The target is a phosphopantetheine-binding protein from Actinomycetes: MNREQTVEHIRVALSKVLDREIAQLSEDVRLVEDLSLDSTSVIELLMALEDIMGVELDVEDLQPEVFETVASLADYLVT

The starting antibody Fv, numbered sequentially along each chain: VH: EVQLVESGGGLVQPGGSLRLSCAASGFTSRSDNAHWVRQAPGKGLEWVASIFALLDMTYYADSVKGRFTISADTSKNTAYLQMNSLRAEDTAVYYCARVASYLAFDYWGQGTLVTVSS VL: DIQMTQSPSSLSASVGDRVTITCRASQSIKDHLAWYQQKPGKAPKLLIYSADNLESGVPSRFSGSRSGTDFTLTISSLQPEDFATYYCQQFNSEPYTFGQGTKVEIK

This is the structural model for those sequences.
Amino acid sequence: MNREQTVEHIRVALSKVLDREIAQLSEDVRLVEDLSLDSTSVIELLMALEDIMGVELDVEDLQPEVFETVASLADYLVT
Amino acid sequence: EVQLVESGGGLVQPGGSLRLSCAASGFTSRSDNAHWVRQAPGKGLEWVASIFALLDMTYYADSVKGRFTISADTSKNTAYLQMNSLRAEDTAVYYCARVASYLAFDYWGQGTLVTVSS
Amino acid sequence: DIQMTQSPSSLSASVGDRVTITCRASQSIKDHLAWYQQKPGKAPKLLIYSADNLESGVPSRFSGSRSGTDFTLTISSLQPEDFATYYCQQFNSEPYTFGQGTKVEIK
């Protein structure tokens, strides 16, 4: 999966979690500070991404910095 | 086999302190969260506290805010509830719970009894 | 805070009866509603997640539904092992509030 498709998956997942359409998503957007995601929203985001991408994410690879920005989340997902 | 085992309950006087532990085993996903739910004798369920250790976020019910502290040691897969300034109304069975596959508490321990009495 | 108003607080029923328990949220919680069963001296057990999805191993006589902020747990034909207390819970945002519970008793 290429990076552009991965960022599109993140945009779709965030639109569902925030219950609003996100027309464009900059990679430097901060998930907590800019989008006001709380812990429940982050869990929902991970579940939505797993559904969209058809995979189970490996919890052992998750680090706090993964959720800093759209870019850091995309970096994690392409690997 | 997924298991949650609480410990640390007991009898304590008002104003006292206890530390509850919740040891988890068998989890393969969403292992970064833990939650405490209590049930006073003959009463309903009351959410107490949550920790999302990956995000370093903690949340507390108003009834315990400032007195209770939730924490986790992810290397031991164990969550803790430090309970200070205990009151009679804190008497309850304390359950730990986890969110794993769904937005719900899909795993629960068997509970540990805390009795706050003179 | 999101309040969960559960009704009735108790009911008496016979084996084979259809039982309906309702929960109303004070504001939108999407589908983020779970139903739990609790028997005396035991931890709660998850029955329904995401308003209408049956947890693995739960009998098909249990079902959930949503209409706006109104949620319903239905037991289509009550069995002896279903006499218990049932709770709804929202998991949309902190505090993750529970309904007051519904005790289902033998008539």

All structures and outcomes here are computed, and none comes from an experiment.

What does a first step of VH L54E/S101D/Y102I and VL S93E do? VH L54 rests against target L62, Q63 and F67, while VH S101 and Y102 graze target M47 and VL S93 grazes target T40. The set is predicted to be harmful, and the model finds no reliable placement. Acid against a mostly hydrophobic patch is a plausible cause, though the edits cannot be separated. The start remains the running best.

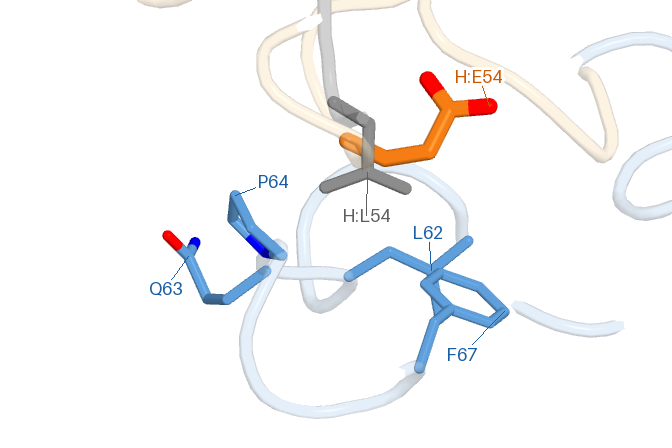
VH L54E near target L62, Q63, P64 and F67, with the old side chain gray, the new one orange and the target's residues blue. Throughout, dashed lines are the polar contacts of just the one model drawn; the text counts only contacts that most of the models share.

How do VH R30K/F52L/V99T and VL K30R fare? VH R30 forms a salt bridge with target E50, VH F52 covers target S39 and I43, VH V99 also meets I43, and VL K30 hydrogen-bonds to the target's V17 backbone. This variant is far less likely to bind, by the model, and is dropped. Its position is uncertain, but trimming the hydrophobic cover over target I43 may contribute.

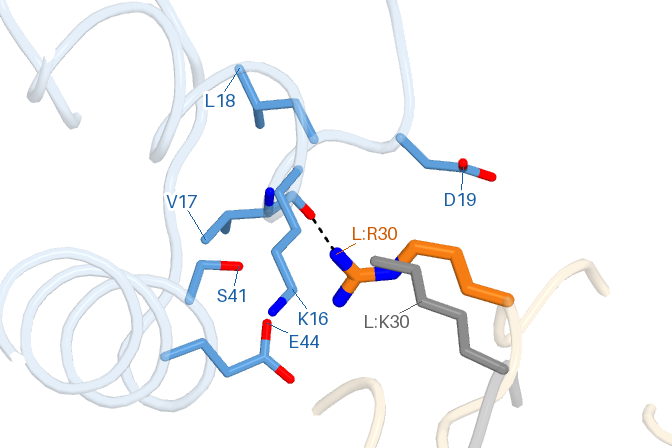
VL K30R near target V17, D19 and E44.

What about VH R30Y/F52Y/Y102F with VL Y96L? The VH edits replace the partners of target E50, S39, I43 and, marginally, M47, while VL Y96 hydrogen-bonds to target T40. Together they are predicted to destabilize the complex greatly, so the start stands. With no dependable structure, the contacts cannot show which edit is responsible.

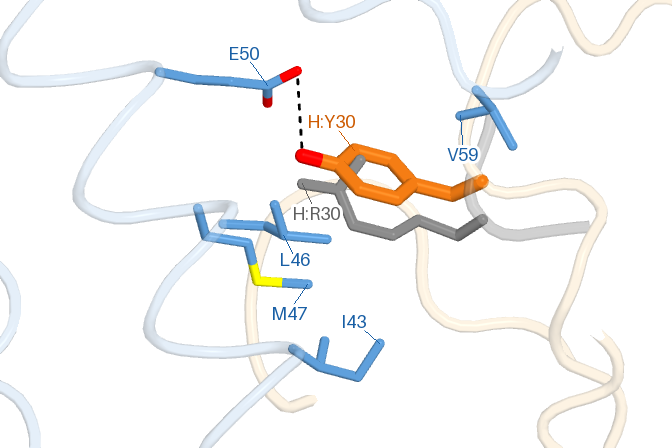
VH R30Y near target L46, M47 and E50.

What if VH R30D alone reverses the charge that pairs with target E50? The edit is predicted to be harmful and is not kept. No clear binding mode emerges, but an aspartate would probably turn attraction into repulsion.

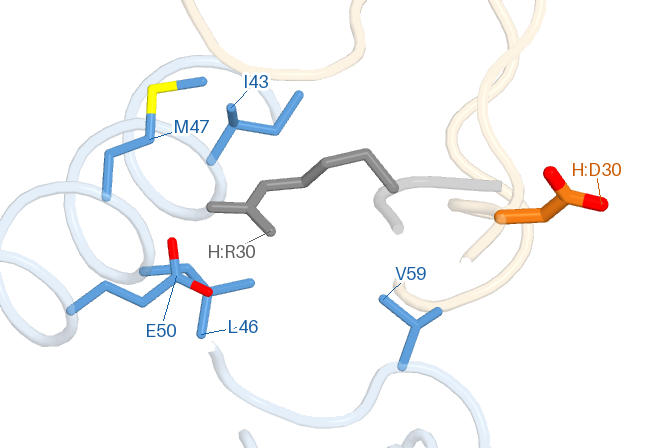
VH R30D, laid onto the earlier design's pose, near target M47, E50 and V59.

What comes of VH Y102W with VL K30R? The tyrosine only brushes target M47, and the lysine bonds to the target's V17 backbone. The pair is predicted to be harmless but no improvement, so the running best is unchanged. VH W102 still only brushes M47, while VL R30 keeps the backbone bond and adds a salt bridge to target E44. An extra contact evidently does not guarantee a gain.

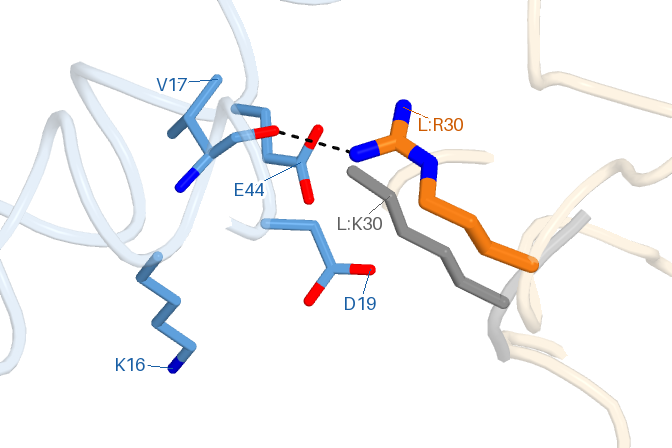
VL K30R near target V17, D19 and E44.

What does VH N33I do, in CDR-H1, where the asparagine has no lasting contact with the target? It is predicted to stabilize the complex and becomes the running best. The isoleucine settles against target S39 and I43, probably covering helical surface that suits a nonpolar side chain. Nearby, VH F52 gains target V42, VH L55 trades target S39 for P64, and VH M57 gains target D38. VH V99 leaves target I43, and VH Y59 loses its bond to the target's S39 side chain.

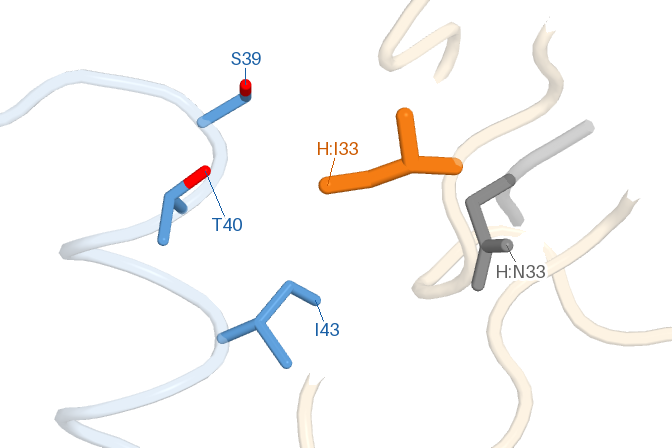
VH N33I near target S39, T40 and I43.

How does VH F52G fare, removing the CDR-H2 ring that lies across target S39, V42 and I43? It is predicted to be very harmful and is discarded. Glycine makes no stable contact, and VH L55 also loses target V42, P64 and F67. The ring seems both to fill space and to support its neighbor.

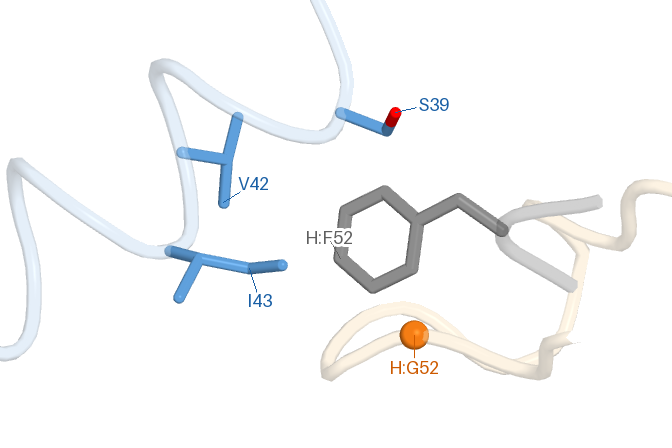
VH F52G near target S39, V42 and I43.

What follows from VH S31A, where the serine sits against target V59? The design is more likely to bind, by the model, and the edit is carried forward. Alanine only lightly touches target I43, L46 and L62. These surroundings are hydrophobic, so the benefit may come from removing a poorly matched hydroxyl.

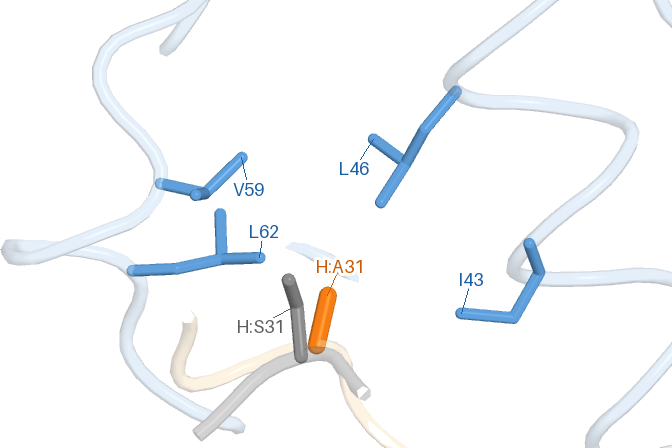
VH S31A near target I43, L46, V59 and L62.

What happens with VL K30R/Y96D? VL K30 bonds to the target's V17 backbone and lies against D19, and VL Y96 bonds to target T40. This step is predicted to be helpful, and both edits join the running best. VL R30 keeps the lysine's contacts and adds the salt bridge to target E44, VL D96 has no regular partner, and VH R30 gains a backbone-to-backbone bond with target V59. The salt bridge may help, but it came earlier without a net gain, so neither edit can take the credit.

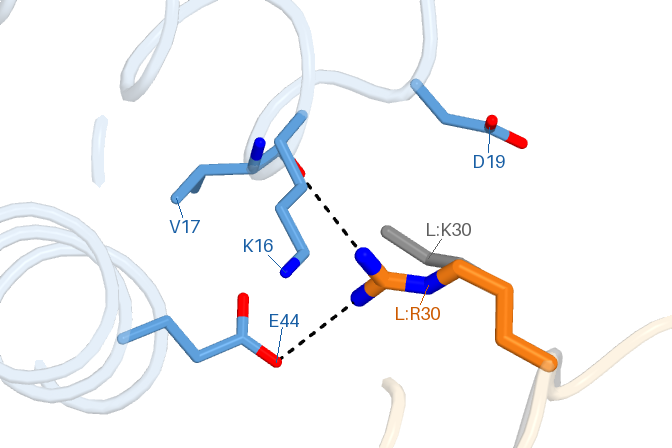
VL K30R near target V17, D19 and E44.

How does the interface respond to VH F52I/L54E/Y59N/L103R? In that order, the old residues cover target S39, V42 and I43; L62, Q63, P64 and F67; D38 and S39, with a bond to the S39 backbone; and T40, I43, E44 and M47. The set is predicted to destabilize the complex severely and is dropped. VH I52 keeps the ring's partners, but VH E54 hardly reaches the target, and VH N59 and R103 disengage. VH R30 swaps its hold on target V59, E60 and L62 for salt bridges to E50 and E56, which apparently cannot replace the lost packing.

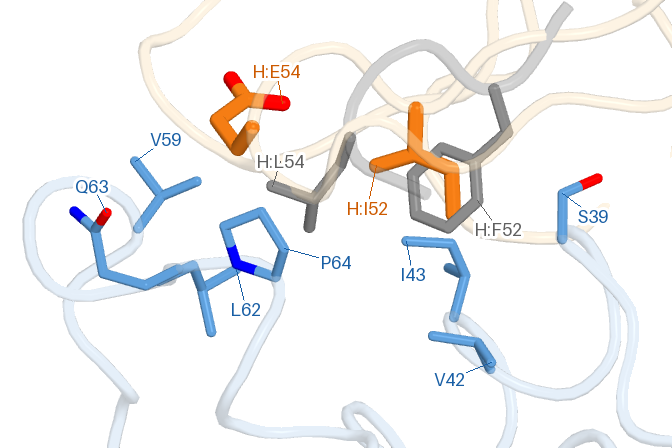
VH L54E and F52I near target S39, V42, I43, L62 and P64.

What of VH T28N/R30D/L54Y with VL E94H? VH T28 touches target E60, VH R30 runs along target V59 to L62 with hydrogen bonds to the backbone, VH L54 covers the patch around target P64, and VL E94 skims target S39 and T40. By the model, binding becomes much less likely, and nothing is kept. VL H94 meets target D38 and bonds to S39, but VH N28 and D30 lose contact, VH Y54 only grazes, and VH L103 leaves target M47. Repulsion between VH D30 and target E60 and D61 may be part of the cost.

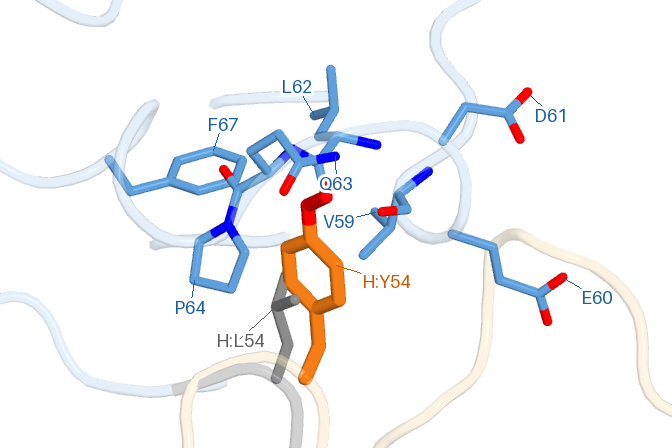
VH L54Y near target L62, Q63, P64 and F67.

What if VH I33N puts asparagine back where isoleucine meets target S39 and I43? The reversal is predicted to be very harmful, so isoleucine stays. Asparagine scarcely reaches I43, the binder shifts, and VH R30 loses target V59, E60 and L62. Tested in both directions, this hydrophobic contact appears to help seat the whole loop.

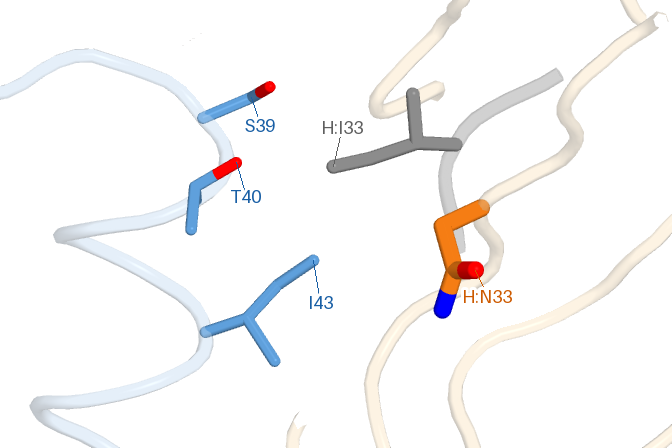
VH I33N near target S39, T40 and I43.

What does VH Y102F do alone, at a CDR-H3 residue that merely skims target M47? It is predicted to destabilize the complex and is set aside. Phenylalanine makes no lasting contact, and VH R30 loses its backbone bond to target V59 and its packing on L62. The contacts do not explain why removing this hydroxyl matters.

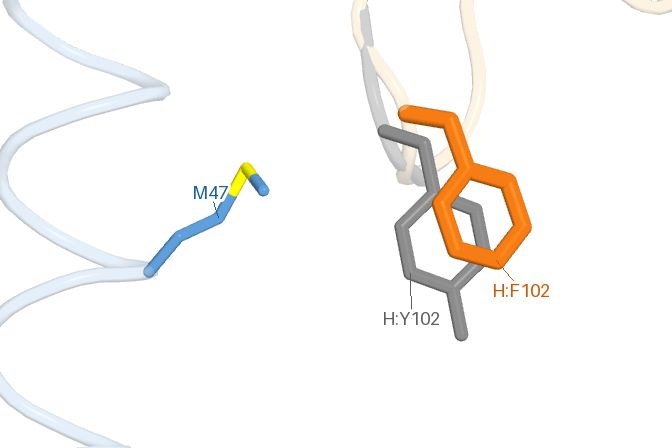
VH Y102F near target M47.

And VH R30K/Y102K, replacing the arginine along target V59 to L62 and the tyrosine beside target M47? The pair is predicted to be harmless, with no gain, and is not adopted. VH K30 bonds only to the target's E60 backbone, and VH K102 stays clear of the target. VL E94 gains target D38, while VH Y59 loses packing on target S39. Keeping a positive charge near this acidic stretch may be enough.

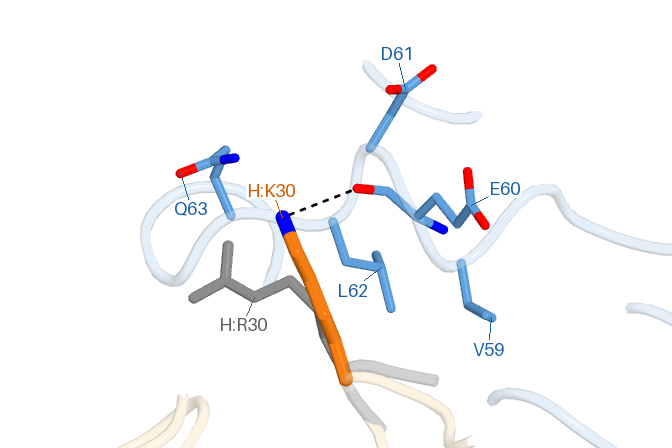
VH R30K near target V59, E60, D61 and L62.

How do VH R30Y/L103A fare, changing that same arginine and the leucine spanning target T40, I43, E44 and M47? The variant is less likely to bind, by the model, and the running best holds. VH Y30 lies against target L46, E50, V59 and L62 and bonds to E50, but VH A103 barely reaches target T40. VH L54 also loses target P64, and VL R30 its salt bridge. The missing leucine bulk may outweigh the tyrosine's contacts, though neither edit is isolated.

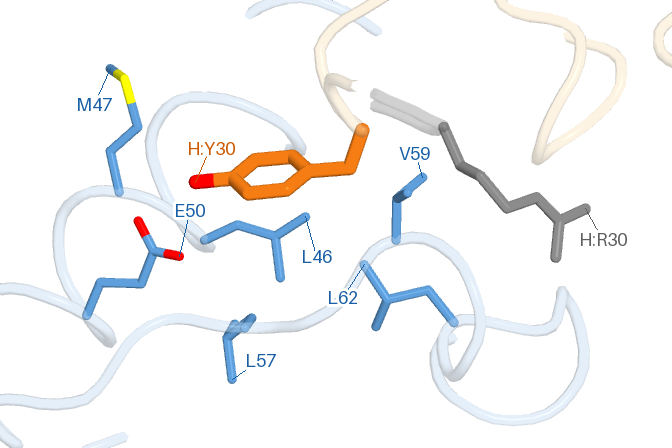
VH R30Y, with the old binder laid onto the new pose, near target L46, E50, V59 and L62.

What does VH L55R do, where the CDR-H2 leucine nestles among target V42, P64 and F67? The edit is predicted to destabilize the complex greatly and is rejected. No trustworthy placement is found, probably because this hydrophobic site offers a buried charge no partner.

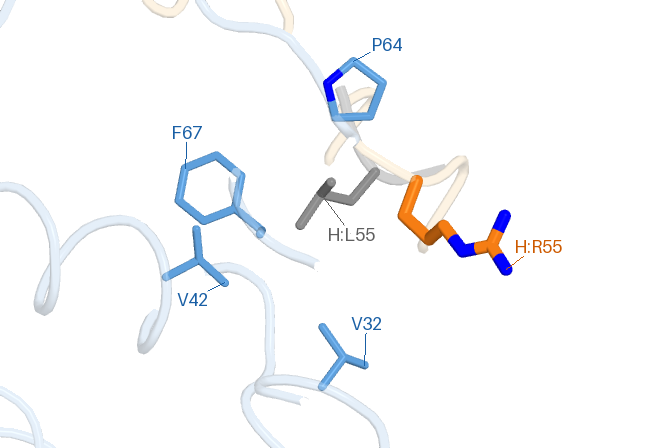
VH L55R, laid onto the earlier design's pose, near target V32, V42, P64 and F67.

What comes of VH A31L/Y102K with VL F91W/E94Y? All the old residues make only glancing contact: VH A31 with target I43, L46, V59 and L62, VH Y102 with target M47, VL F91 with target T40, and VL E94 with target S39 and T40. The step is predicted to be helpful and becomes the running best. VH L31 now fits against target L46, V59 and L62, VL W91 against target T40, and VL Y94 against target D38, with a bond to S39. VH K102 has no steady partner, VH R30 loses its bond to target V59 and packing on L62, and VH L54 leaves target Q63. Filling loose spots and removing an acid near target D38 could both contribute, but the credit belongs to the set.

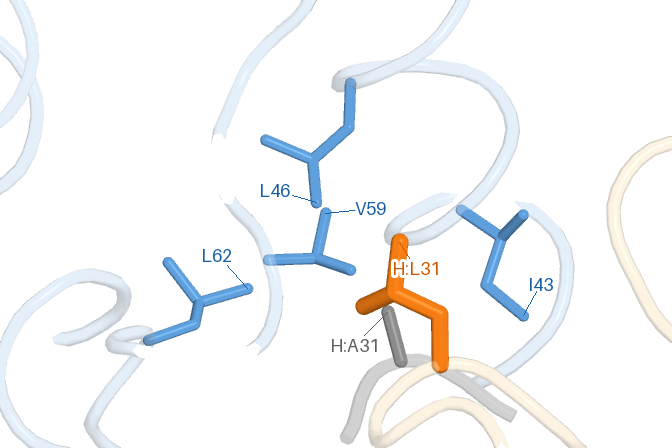
VH A31L near target I43, L46, V59 and L62.

That design is the overall best. It carries VH S31L/N33I/Y102K and VL K30R/F91W/E94Y/Y96D, has a confidently modelled interface, and is far more likely to bind than the start, by the model.

Its sequence is: VH: EVQLVESGGGLVQPGGSLRLSCAASGFTSRLDIAHWVRQAPGKGLEWVASIFALLDMTYYADSVKGRFTISADTSKNTAYLQMNSLRAEDTAVYYCARVASKLAFDYWGQGTLVTVSS VL: DIQMTQSPSSLSASVGDRVTITCRASQSIRDHLAWYQQKPGKAPKLLIYSADNLESGVPSRFSGSRSGTDFTLTISSLQPEDFATYYCQQWNSYPDTFGQGTKVEIK

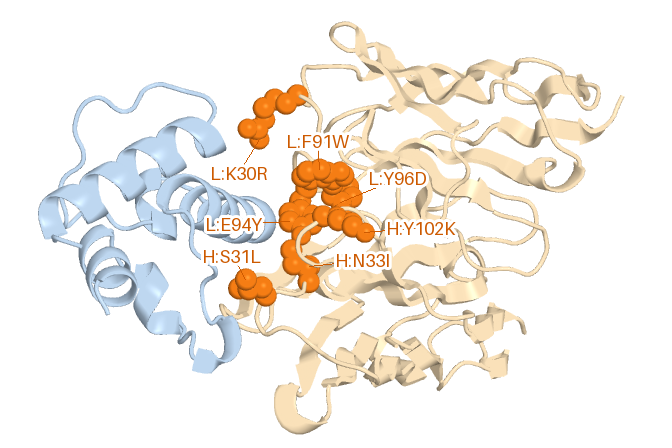
The whole final complex, with the target pale blue, the binder pale orange and the side chains that differ from the start as orange spheres.

The predictions favor a hydrophobic center over the target helix bearing S39, V42 and I43, and over the neighboring P64 and F67. Single edits give the firmest evidence: isoleucine at VH 33, a bulky residue such as phenylalanine at VH 52, leucine at VH 55 and a nonpolar side chain at VH 31. Combined edits also point to keeping VH L54 and L103.

Around that center, the predictions favor a basic residue at VH 30 beside target E60, and the best design has VL R30 at the target's V17 backbone and VL H32 bonded to target E44. VH Y59, VL W91 and VL Y94 set aromatic rings against target D38, S39 and T40, although none was tested alone. The changes to avoid are acid at VH 30, charge at VH 54 or 55, asparagine at VH 33, shrinking VH 52 or 103 and, for reasons the contacts leave open, phenylalanine at VH 102.